Biochemist: Which surface does this minibinder cover on the target, a protein-glutamate methylesterase from Cytophagales?

The target sequence is MIKSSKIVVMGGSWGGLQASLSVLKELPATYPIPIVLVLHRLRNFEGSLPELYDSKTLLKAVEVDEKEEALPGHVYLAPSNYHVLLEKDQTFSLDDSELENYSRPAIDVTFTSAADVYGSNTIGILLSGASRDGSAGLKYISDRGGTVVVQDPAEAELDTMPLAAIDQVPDGEIMNLEQIQAYLLSLT

The starting binder is SKEEEDNRIRTVELELEDEDGNEVEASGKMKRKDALDFIEKLVSGQVQTVDEVNDSFSEAAKKFIKKIKKKYPGKKLTIISGRIR

Predicted starting complex, target first:
Amino acid sequence: MIKSSKIVVMGGSWGGLQASLSVLKELPATYPIPIVLVLHRLRNFEGSLPELYDSKTLLKAVEVDEKEEALPGHVYLAPSNYHVLLEKDQTFSLDDSELENYSRPAIDVTFTSAADVYGSNTIGILLSGASRDGSAGLKYISDRGGTVVVQDPAEAELDTMPLAAIDQVPDGEIMNLEQIQAYLLSLT
Amino acid sequence: SKEEEDNRIRTVELELEDEDGNEVEASGKMKRKDALDFIEKLVSGQVQTVDEVNDSFSEAAKKFIKKIKKKYPGKKLTIISGRIR
């Protein structure tokens, strides 16, 4: 596959798994933009998440490993206990340094690194969740001309994460899950 | 095929913990589609203990949980982790 000039980075926590599945389920196997998903995990289900996303979507689901390339047709899942960074050659690196926002993986870390690599071609999407993680990352994406999308708080299972994002980036796009899916499909 | 894979029998393994902190392991067999549905609900945080498994879960998952409850009567078992083999 040919590397993409764009990247989608998506974050969530409580309700985020269900929201992300809803958004991703209709994307074609040939979706032209790599998708990175950072979910705060409450429990350790090692190896099961890639199989879950493979079964529920048409994308190839991969739990991120060191030096793996960010390729079209894939959803890349942040592993437990590591921060996922994008490198300038569009590969991933894993970092087990300090917790950020009381979490590892942290949404802000991945969003910030993606914006450093992809610039205005970064598309940041923040879904249902119980913390402020991701808001600073979305601001960073916005400051670099990237696209900011926030799940409609009225729809979110937990609205803390979407509301914090709206406060931080008031001119970001607010979308329900159907609208987010339609938006991603429009990029093909 | 996805249909063939969804009908293959897989083993769900759970790590549980009782109220005293003792580790309990349980495993059960079910179709892949039921195992994935079960894991999805557990990862999403819909339930924390075996007692919280409800009618939204598949019959296979409910049968698995029922067997666990019978083996450890009167115990509150918290679901710590799981995997599909």

Structural biologist: It covers a patch of helices and a neighbouring loop, where the target's hydrophobic Leu17, Phe45 and Leu52 lie beside charged Glu51 and Lys56. The binder's second helix supplies most of the contact, while its third strand meets the loop. All structures and binding outcomes here are computed predictions, not experimental measurements.

Biochemist: In the first round, binder Gly45 goes to Lys. Which way does affinity shift?

Structural biologist: Upward, the prediction says. In the second helix, the glycine only grazes target Trp14 and Arg43, and the lysine finds no lasting partner. Elsewhere, binder Arg32 gains packing against target Glu51, and binder Ser44 a hydrogen bond to target Gln18. Replacing flexible glycine may steady the helix. This becomes the template, the design that further edits build on.

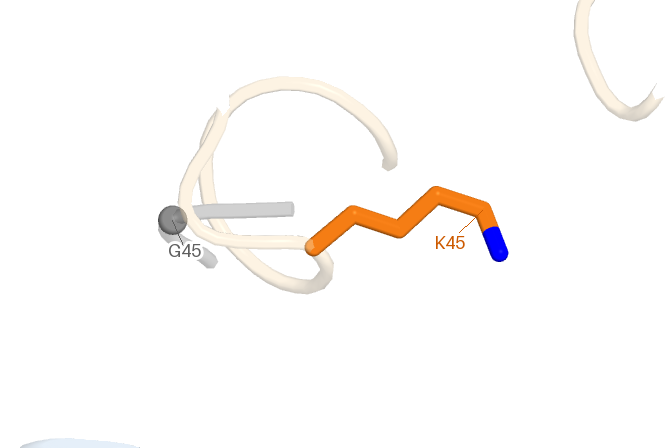
Binder Gly45 to Lys, old in gray and new in orange, with no target residue near enough to appear in blue. In every panel, a dashed line is a polar contact in that particular model; the text goes by what most predictions agree on, which may be fewer bonds.

Biochemist: If Ser44 to Lys is the only difference from the template, does binding stay the same?

Structural biologist: No, predicted binding falls sharply. This second-helix serine rests against target Gln18 and hydrogen-bonds to it. With lysine, the binder cannot be placed reliably, perhaps because a long, charged side chain does not fit there.

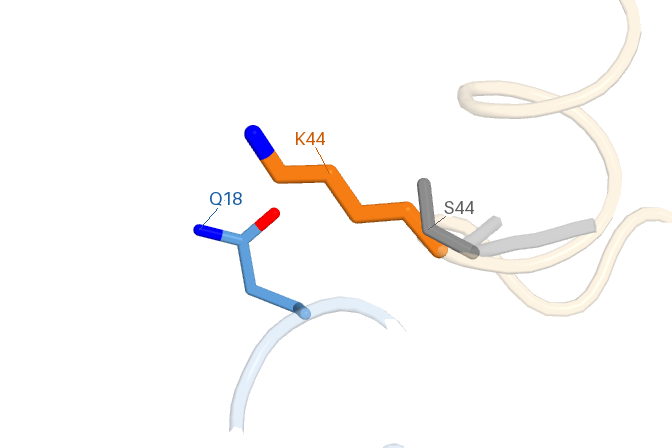
Binder Ser44 to Lys, beside target Gln18.

Biochemist: Would Ile39 to Tyr with Glu40 to Val raise or lower binding?

Structural biologist: It is expected to lower it greatly. From the second helix, Ile39 touches target Phe45 and Ser48. Glu40 lies against target Leu17, Leu21 and Leu52, hydrogen-bonds to Gln18 and forms a salt bridge with Lys56. No dependable complex emerges after the edits. Crowding by tyrosine or lost polar bonds could each be responsible.

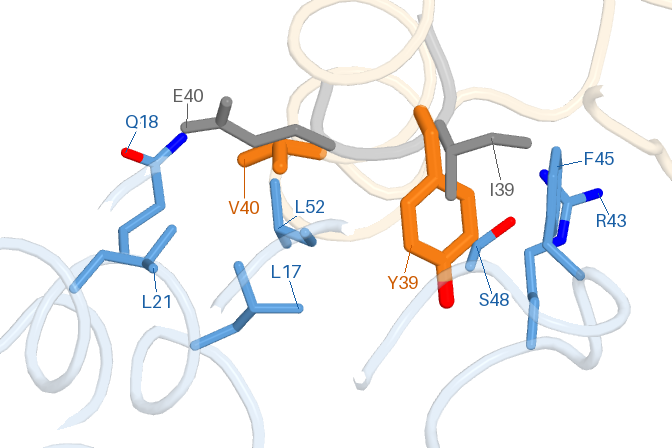
Binder Ile39 to Tyr and Glu40 to Val, with target residues including Leu17, Gln18, Phe45 and Leu52.

Biochemist: Which direction does Gln48 to Glu move affinity?

Structural biologist: Neither; predicted affinity is about unchanged. The glutamine, in a binder loop, has no stable target contact, and glutamate merely brushes target Arg43. The template keeps glutamine.

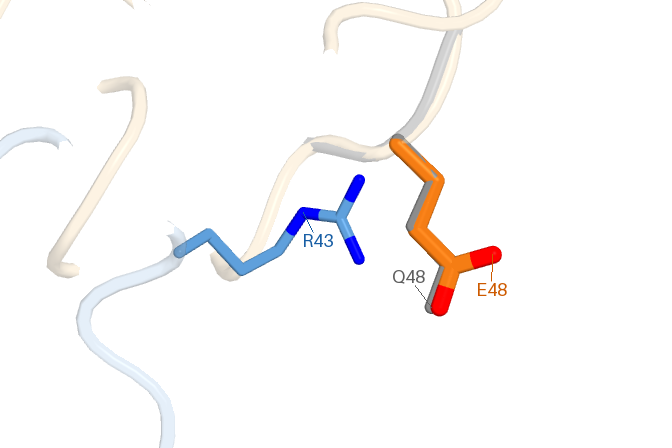
Binder Gln48 to Glu, near target Arg43.

Biochemist: With Gln46 to Tyr alone, does binding remain the same?

Structural biologist: No, it is predicted to increase. In that same loop, glutamine leans only on target Trp14. Tyrosine reaches target Ser13, Trp14 and Leu42 and hydrogen-bonds to the backbone of His40. Its broad ring and polar tip apparently outweigh two losses: binder Glu40's contact with target Leu21, and binder Ser44's bond to target Gln18. Tyr46 joins Lys45 in the template.

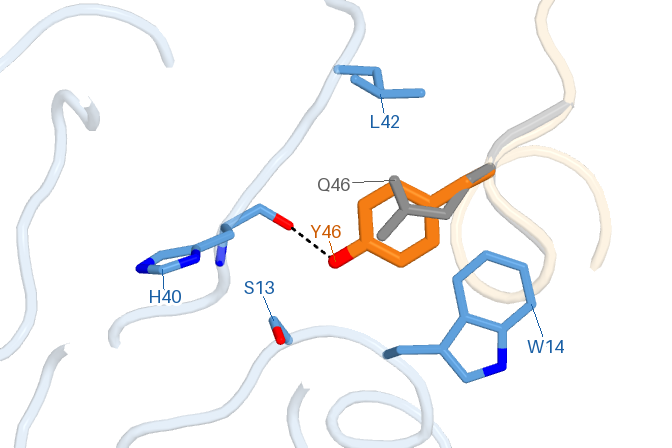
Binder Gln46 to Tyr, among target Ser13, Trp14, His40 and Leu42.

Biochemist: Relative to that template, does Leu36 to Met raise or lower binding?

Structural biologist: It lowers modelled binding. Either side chain extends from the second helix onto target Glu51 and Leu52, so the contacts don't explain the drop. Flexible methionine may cost more to hold still.

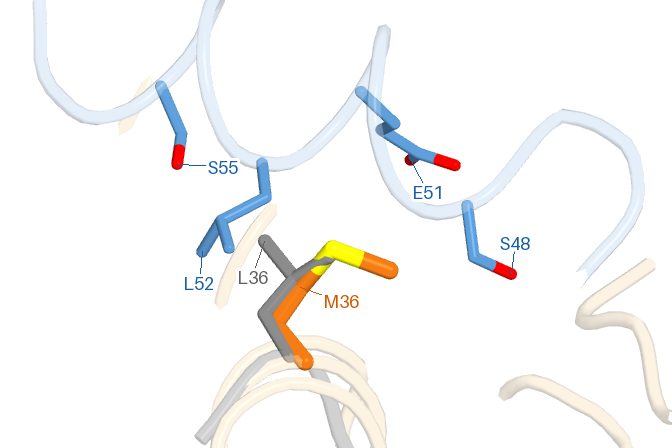
Binder Leu36 to Met, facing target Ser48, Glu51, Leu52 and Ser55.

Biochemist: Where does affinity go with Ile39 to Leu plus Tyr46 to His?

Structural biologist: Downward, as computed. Leu39 keeps target Phe45 but loses Ser48. His46 touches and hydrogen-bonds to target Trp14 and Glu157, giving up Ser13, His40 and Leu42. Binder Asp6 gains a hydrogen bond to target Ser55, while binder Glu40 loses its bridge to target Lys56. This round cannot separate the two edits.

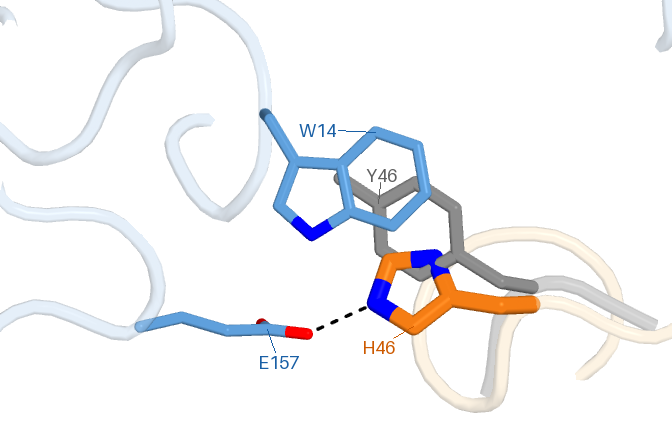
Binder Tyr46 to His, with target Trp14 and Glu157.

Biochemist: Would binding hold steady with Tyr46 to Asn and Gln48 to Glu?

Structural biologist: No, a decrease is predicted. Asn46 retains only target Trp14, and Glu48 loses glutamine's faint contact with target Leu42 and Arg43. Binder Lys2 gains a hydrogen bond to the backbone of target Thr57. Losing the ring is a plausible cause, though it isn't isolated.

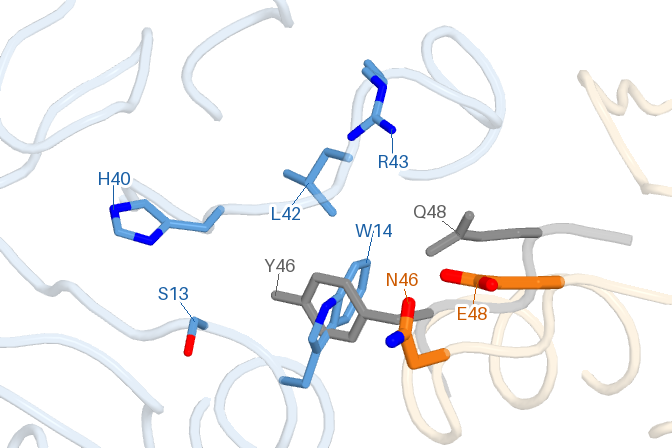
Binder Tyr46 to Asn and Gln48 to Glu, with target Ser13, Trp14, His40, Leu42 and Arg43.

Biochemist: Does Ile39 to Leu by itself strengthen or weaken binding?

Structural biologist: It is expected to weaken it. Both isomers touch target Phe45 and Ser48 here, so the contacts offer no explanation. Isoleucine's branching may simply fit this surface better.

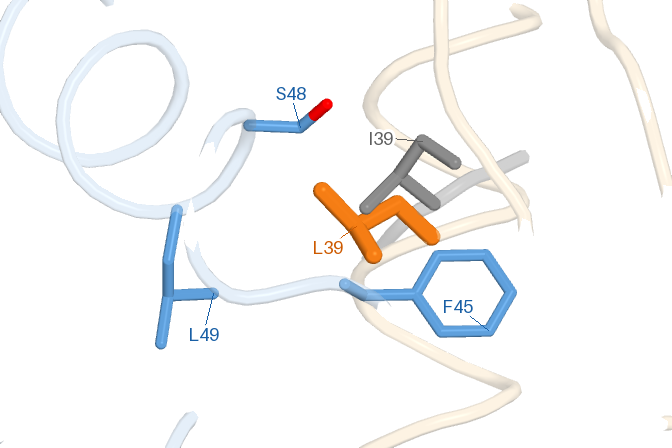
Binder Ile39 to Leu, beside target Phe45, Ser48 and Leu49.

Biochemist: How does affinity shift with Arg32 to Glu and Arg83 to Met?

Structural biologist: Steeply downward, in the prediction. Arg32, in the second helix, forms a salt bridge with target Glu51, and Arg83, in the third strand, with target Glu46. The variant has no trustworthy bound arrangement. Removing both positive charges and putting an acid near target Glu51 probably spoils the charge match, though each edit's share is unknown.

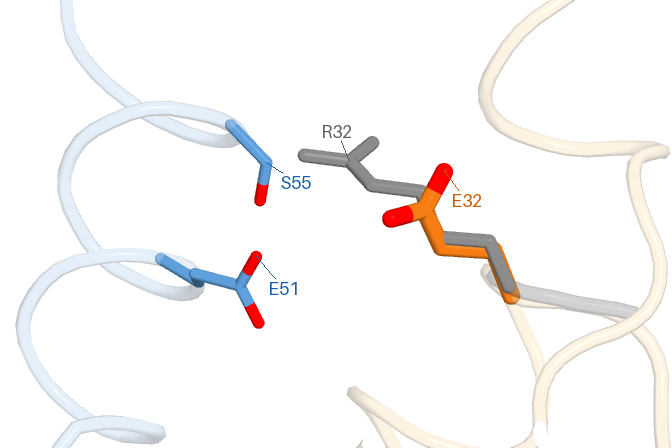
Binder Arg32 to Glu, near target Glu51 and Ser55.

Biochemist: If Gly82 to Lys is the sole edit, is binding unchanged?

Structural biologist: No, computed binding is far weaker. This third-strand glycine makes a backbone-to-backbone hydrogen bond with target Asn44. With lysine, the binder's placement becomes uncertain, suggesting that such a close approach leaves little room for a side chain.

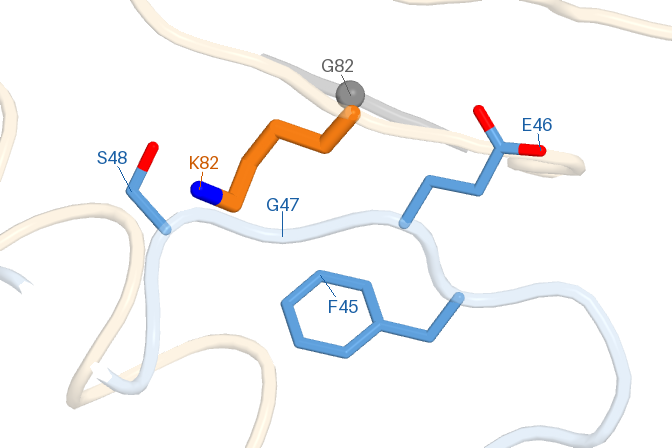
Binder Gly82 to Lys, alongside target Phe45, Glu46, Gly47 and Ser48.

Biochemist: Should Lys45 to Ser with Gln48 to Glu raise or lower binding?

Structural biologist: Lower it, by prediction. Ser45 loses lysine's glancing contact with target Trp14, while Glu48 settles against target Arg43. Binder Asp37 gains a salt bridge to target Lys56, and binder Glu40 regains target Leu21. Those gains don't explain a decline; serine's weaker preference for helices might.

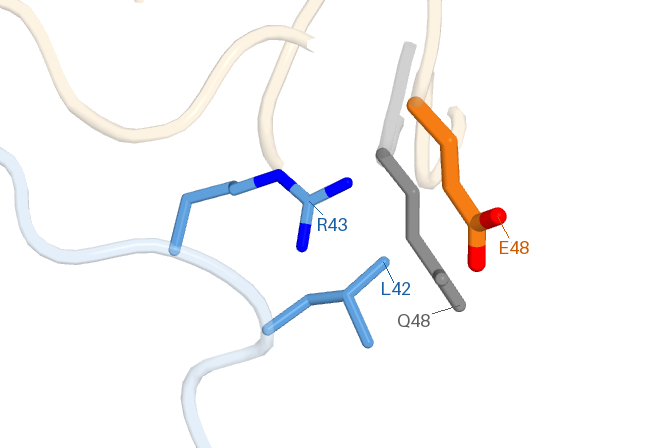
Binder Gln48 to Glu, with target Leu42 and Arg43.

Biochemist: Which way does Leu36 to Ile send affinity?

Structural biologist: Downward, by a large predicted margin. Isoleucine still meets target Glu51 and Leu52, so no lost partner accounts for it. Branching next to the backbone may suit this helical site poorly.

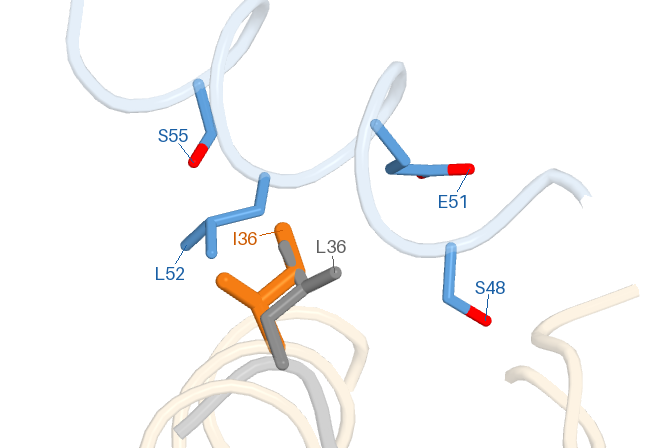
Binder Leu36 to Ile, facing target Ser48, Glu51, Leu52 and Ser55.

Biochemist: Do Glu40 to Asp and Val43 to Ala together leave binding the same?

Structural biologist: No, modelled binding drops heavily. Glu40 reaches target Leu17, Gln18, Leu52 and Lys56, while Val43, a helical turn along, covers target Leu17 and Phe45. The edited binder finds no convincing position. Both side chains shrink, so lost reach and lost hydrophobic cover are both plausible causes.

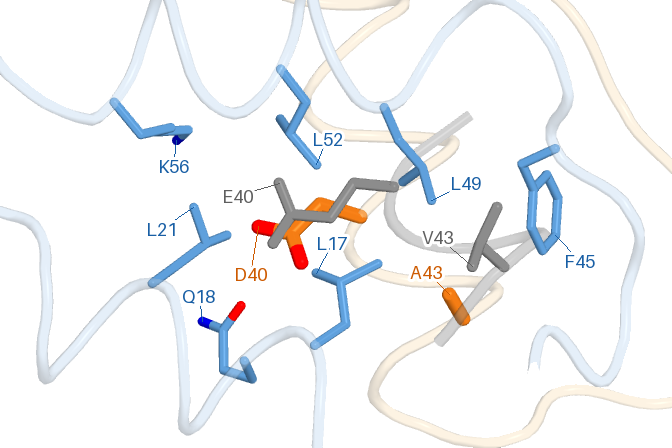
Binder Glu40 to Asp and Val43 to Ala, with target residues including Leu17, Gln18, Phe45 and Lys56.

Biochemist: Is binding higher or lower with Leu36 to Phe and Glu40 to Leu?

Structural biologist: It is expected to be much lower. Both original residues lie against target Leu52, and the new contacts cannot be assigned reliably. Phenylalanine may be too bulky, and leucine cannot reproduce glutamate's bonds to target Gln18 and Lys56. Either could matter.

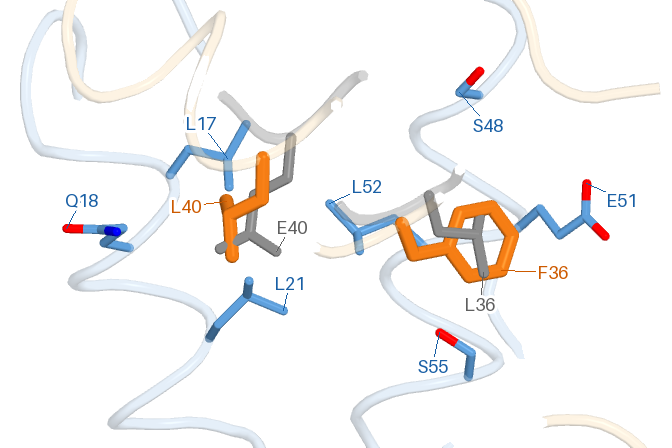
Binder Leu36 to Phe and Glu40 to Leu, with target residues including Leu17, Gln18, Glu51 and Leu52.

Biochemist: In which direction does Ile84 to Trp shift affinity?

Structural biologist: Far downward, as predicted. This third-strand isoleucine only skims target Ser48, yet with tryptophan no credible complex forms. The large ring may disrupt the strand's approach.

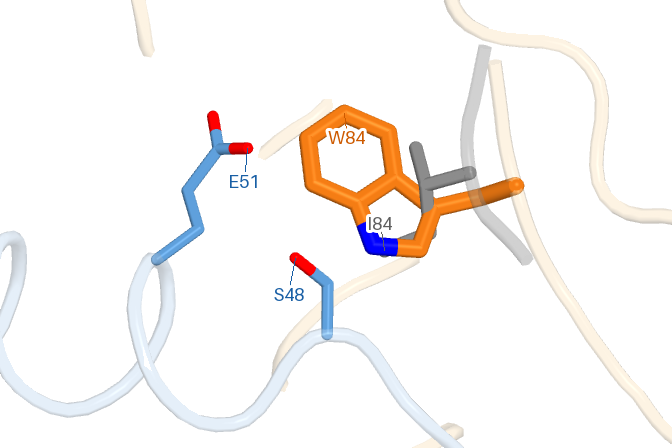
Binder Ile84 to Trp, near target Ser48 and Glu51.

Biochemist: If Gln48 to Glu and Ile68 to Val are the only differences from the template, does binding stay the same?

Structural biologist: No, predicted binding increases. Glu48, like glutamine, just grazes target Leu42 and Arg43. Position 68, in the binder's third helix, has no persistent target contact before or after. Binder Ser44 now touches target Leu17 and recovers its hydrogen bond to target Gln18, suggesting an indirect adjustment. Gln48 to Glu alone is neutral on an earlier template, but Ile68 to Val is not isolated, so the credit stays with the pair. Both are kept.

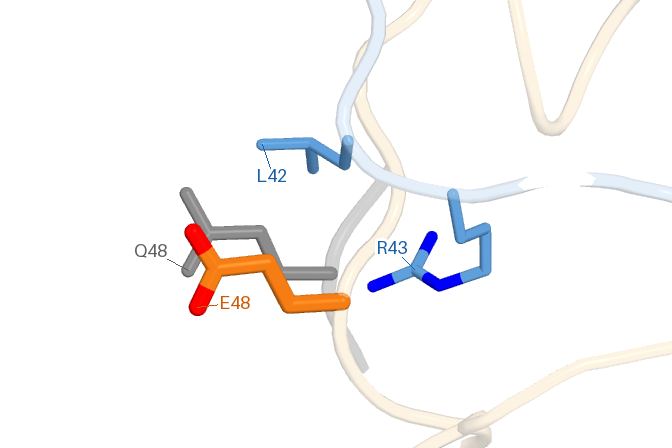
Binder Gln48 to Glu, beside target Leu42 and Arg43.

Biochemist: Which design comes out best overall?

Structural biologist: That one, predicted to bind far better than the start. It carries Gly45 to Lys, Gln46 to Tyr, Gln48 to Glu and Ile68 to Val.

Its sequence is SKEEEDNRIRTVELELEDEDGNEVEASGKMKRKDALDFIEKLVSKYVETVDEVNDSFSEAAKKFIKKVKKKYPGKKLTIISGRIR

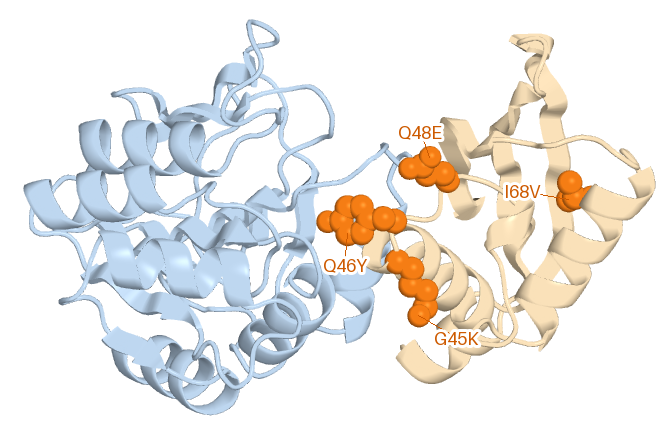
The whole final complex, with the target pale blue, the binder pale orange and side chains that differ from the start as orange spheres.

Biochemist: So what does this target want from a binder?

Structural biologist: The predictions favor a helix with closely fitted hydrophobic side chains: binder Leu36, Ile39, Leu42 and Val43 over target Leu17, Phe45 and Leu52. Around them, they favor matched polar partners: binder Arg10 and Arg32 for target Glu51, binder Arg83 for target Glu46, binder Glu40 for target Lys56 and Gln18, and a small Ser44 on the binder for that same glutamine. Binder position 46 does best with tyrosine, spanning target Trp14 and Leu42 and bonding to the His40 backbone, while binder Lys45 seems to help indirectly.

They disfavor large side chains at binder positions 44, 82 and 84, and combinations that remove the salt-bridging residues or Tyr46. Even swapping leucine and isoleucine at binder position 36 or 39 lowers predicted binding, so shape appears to matter as well as hydrophobicity.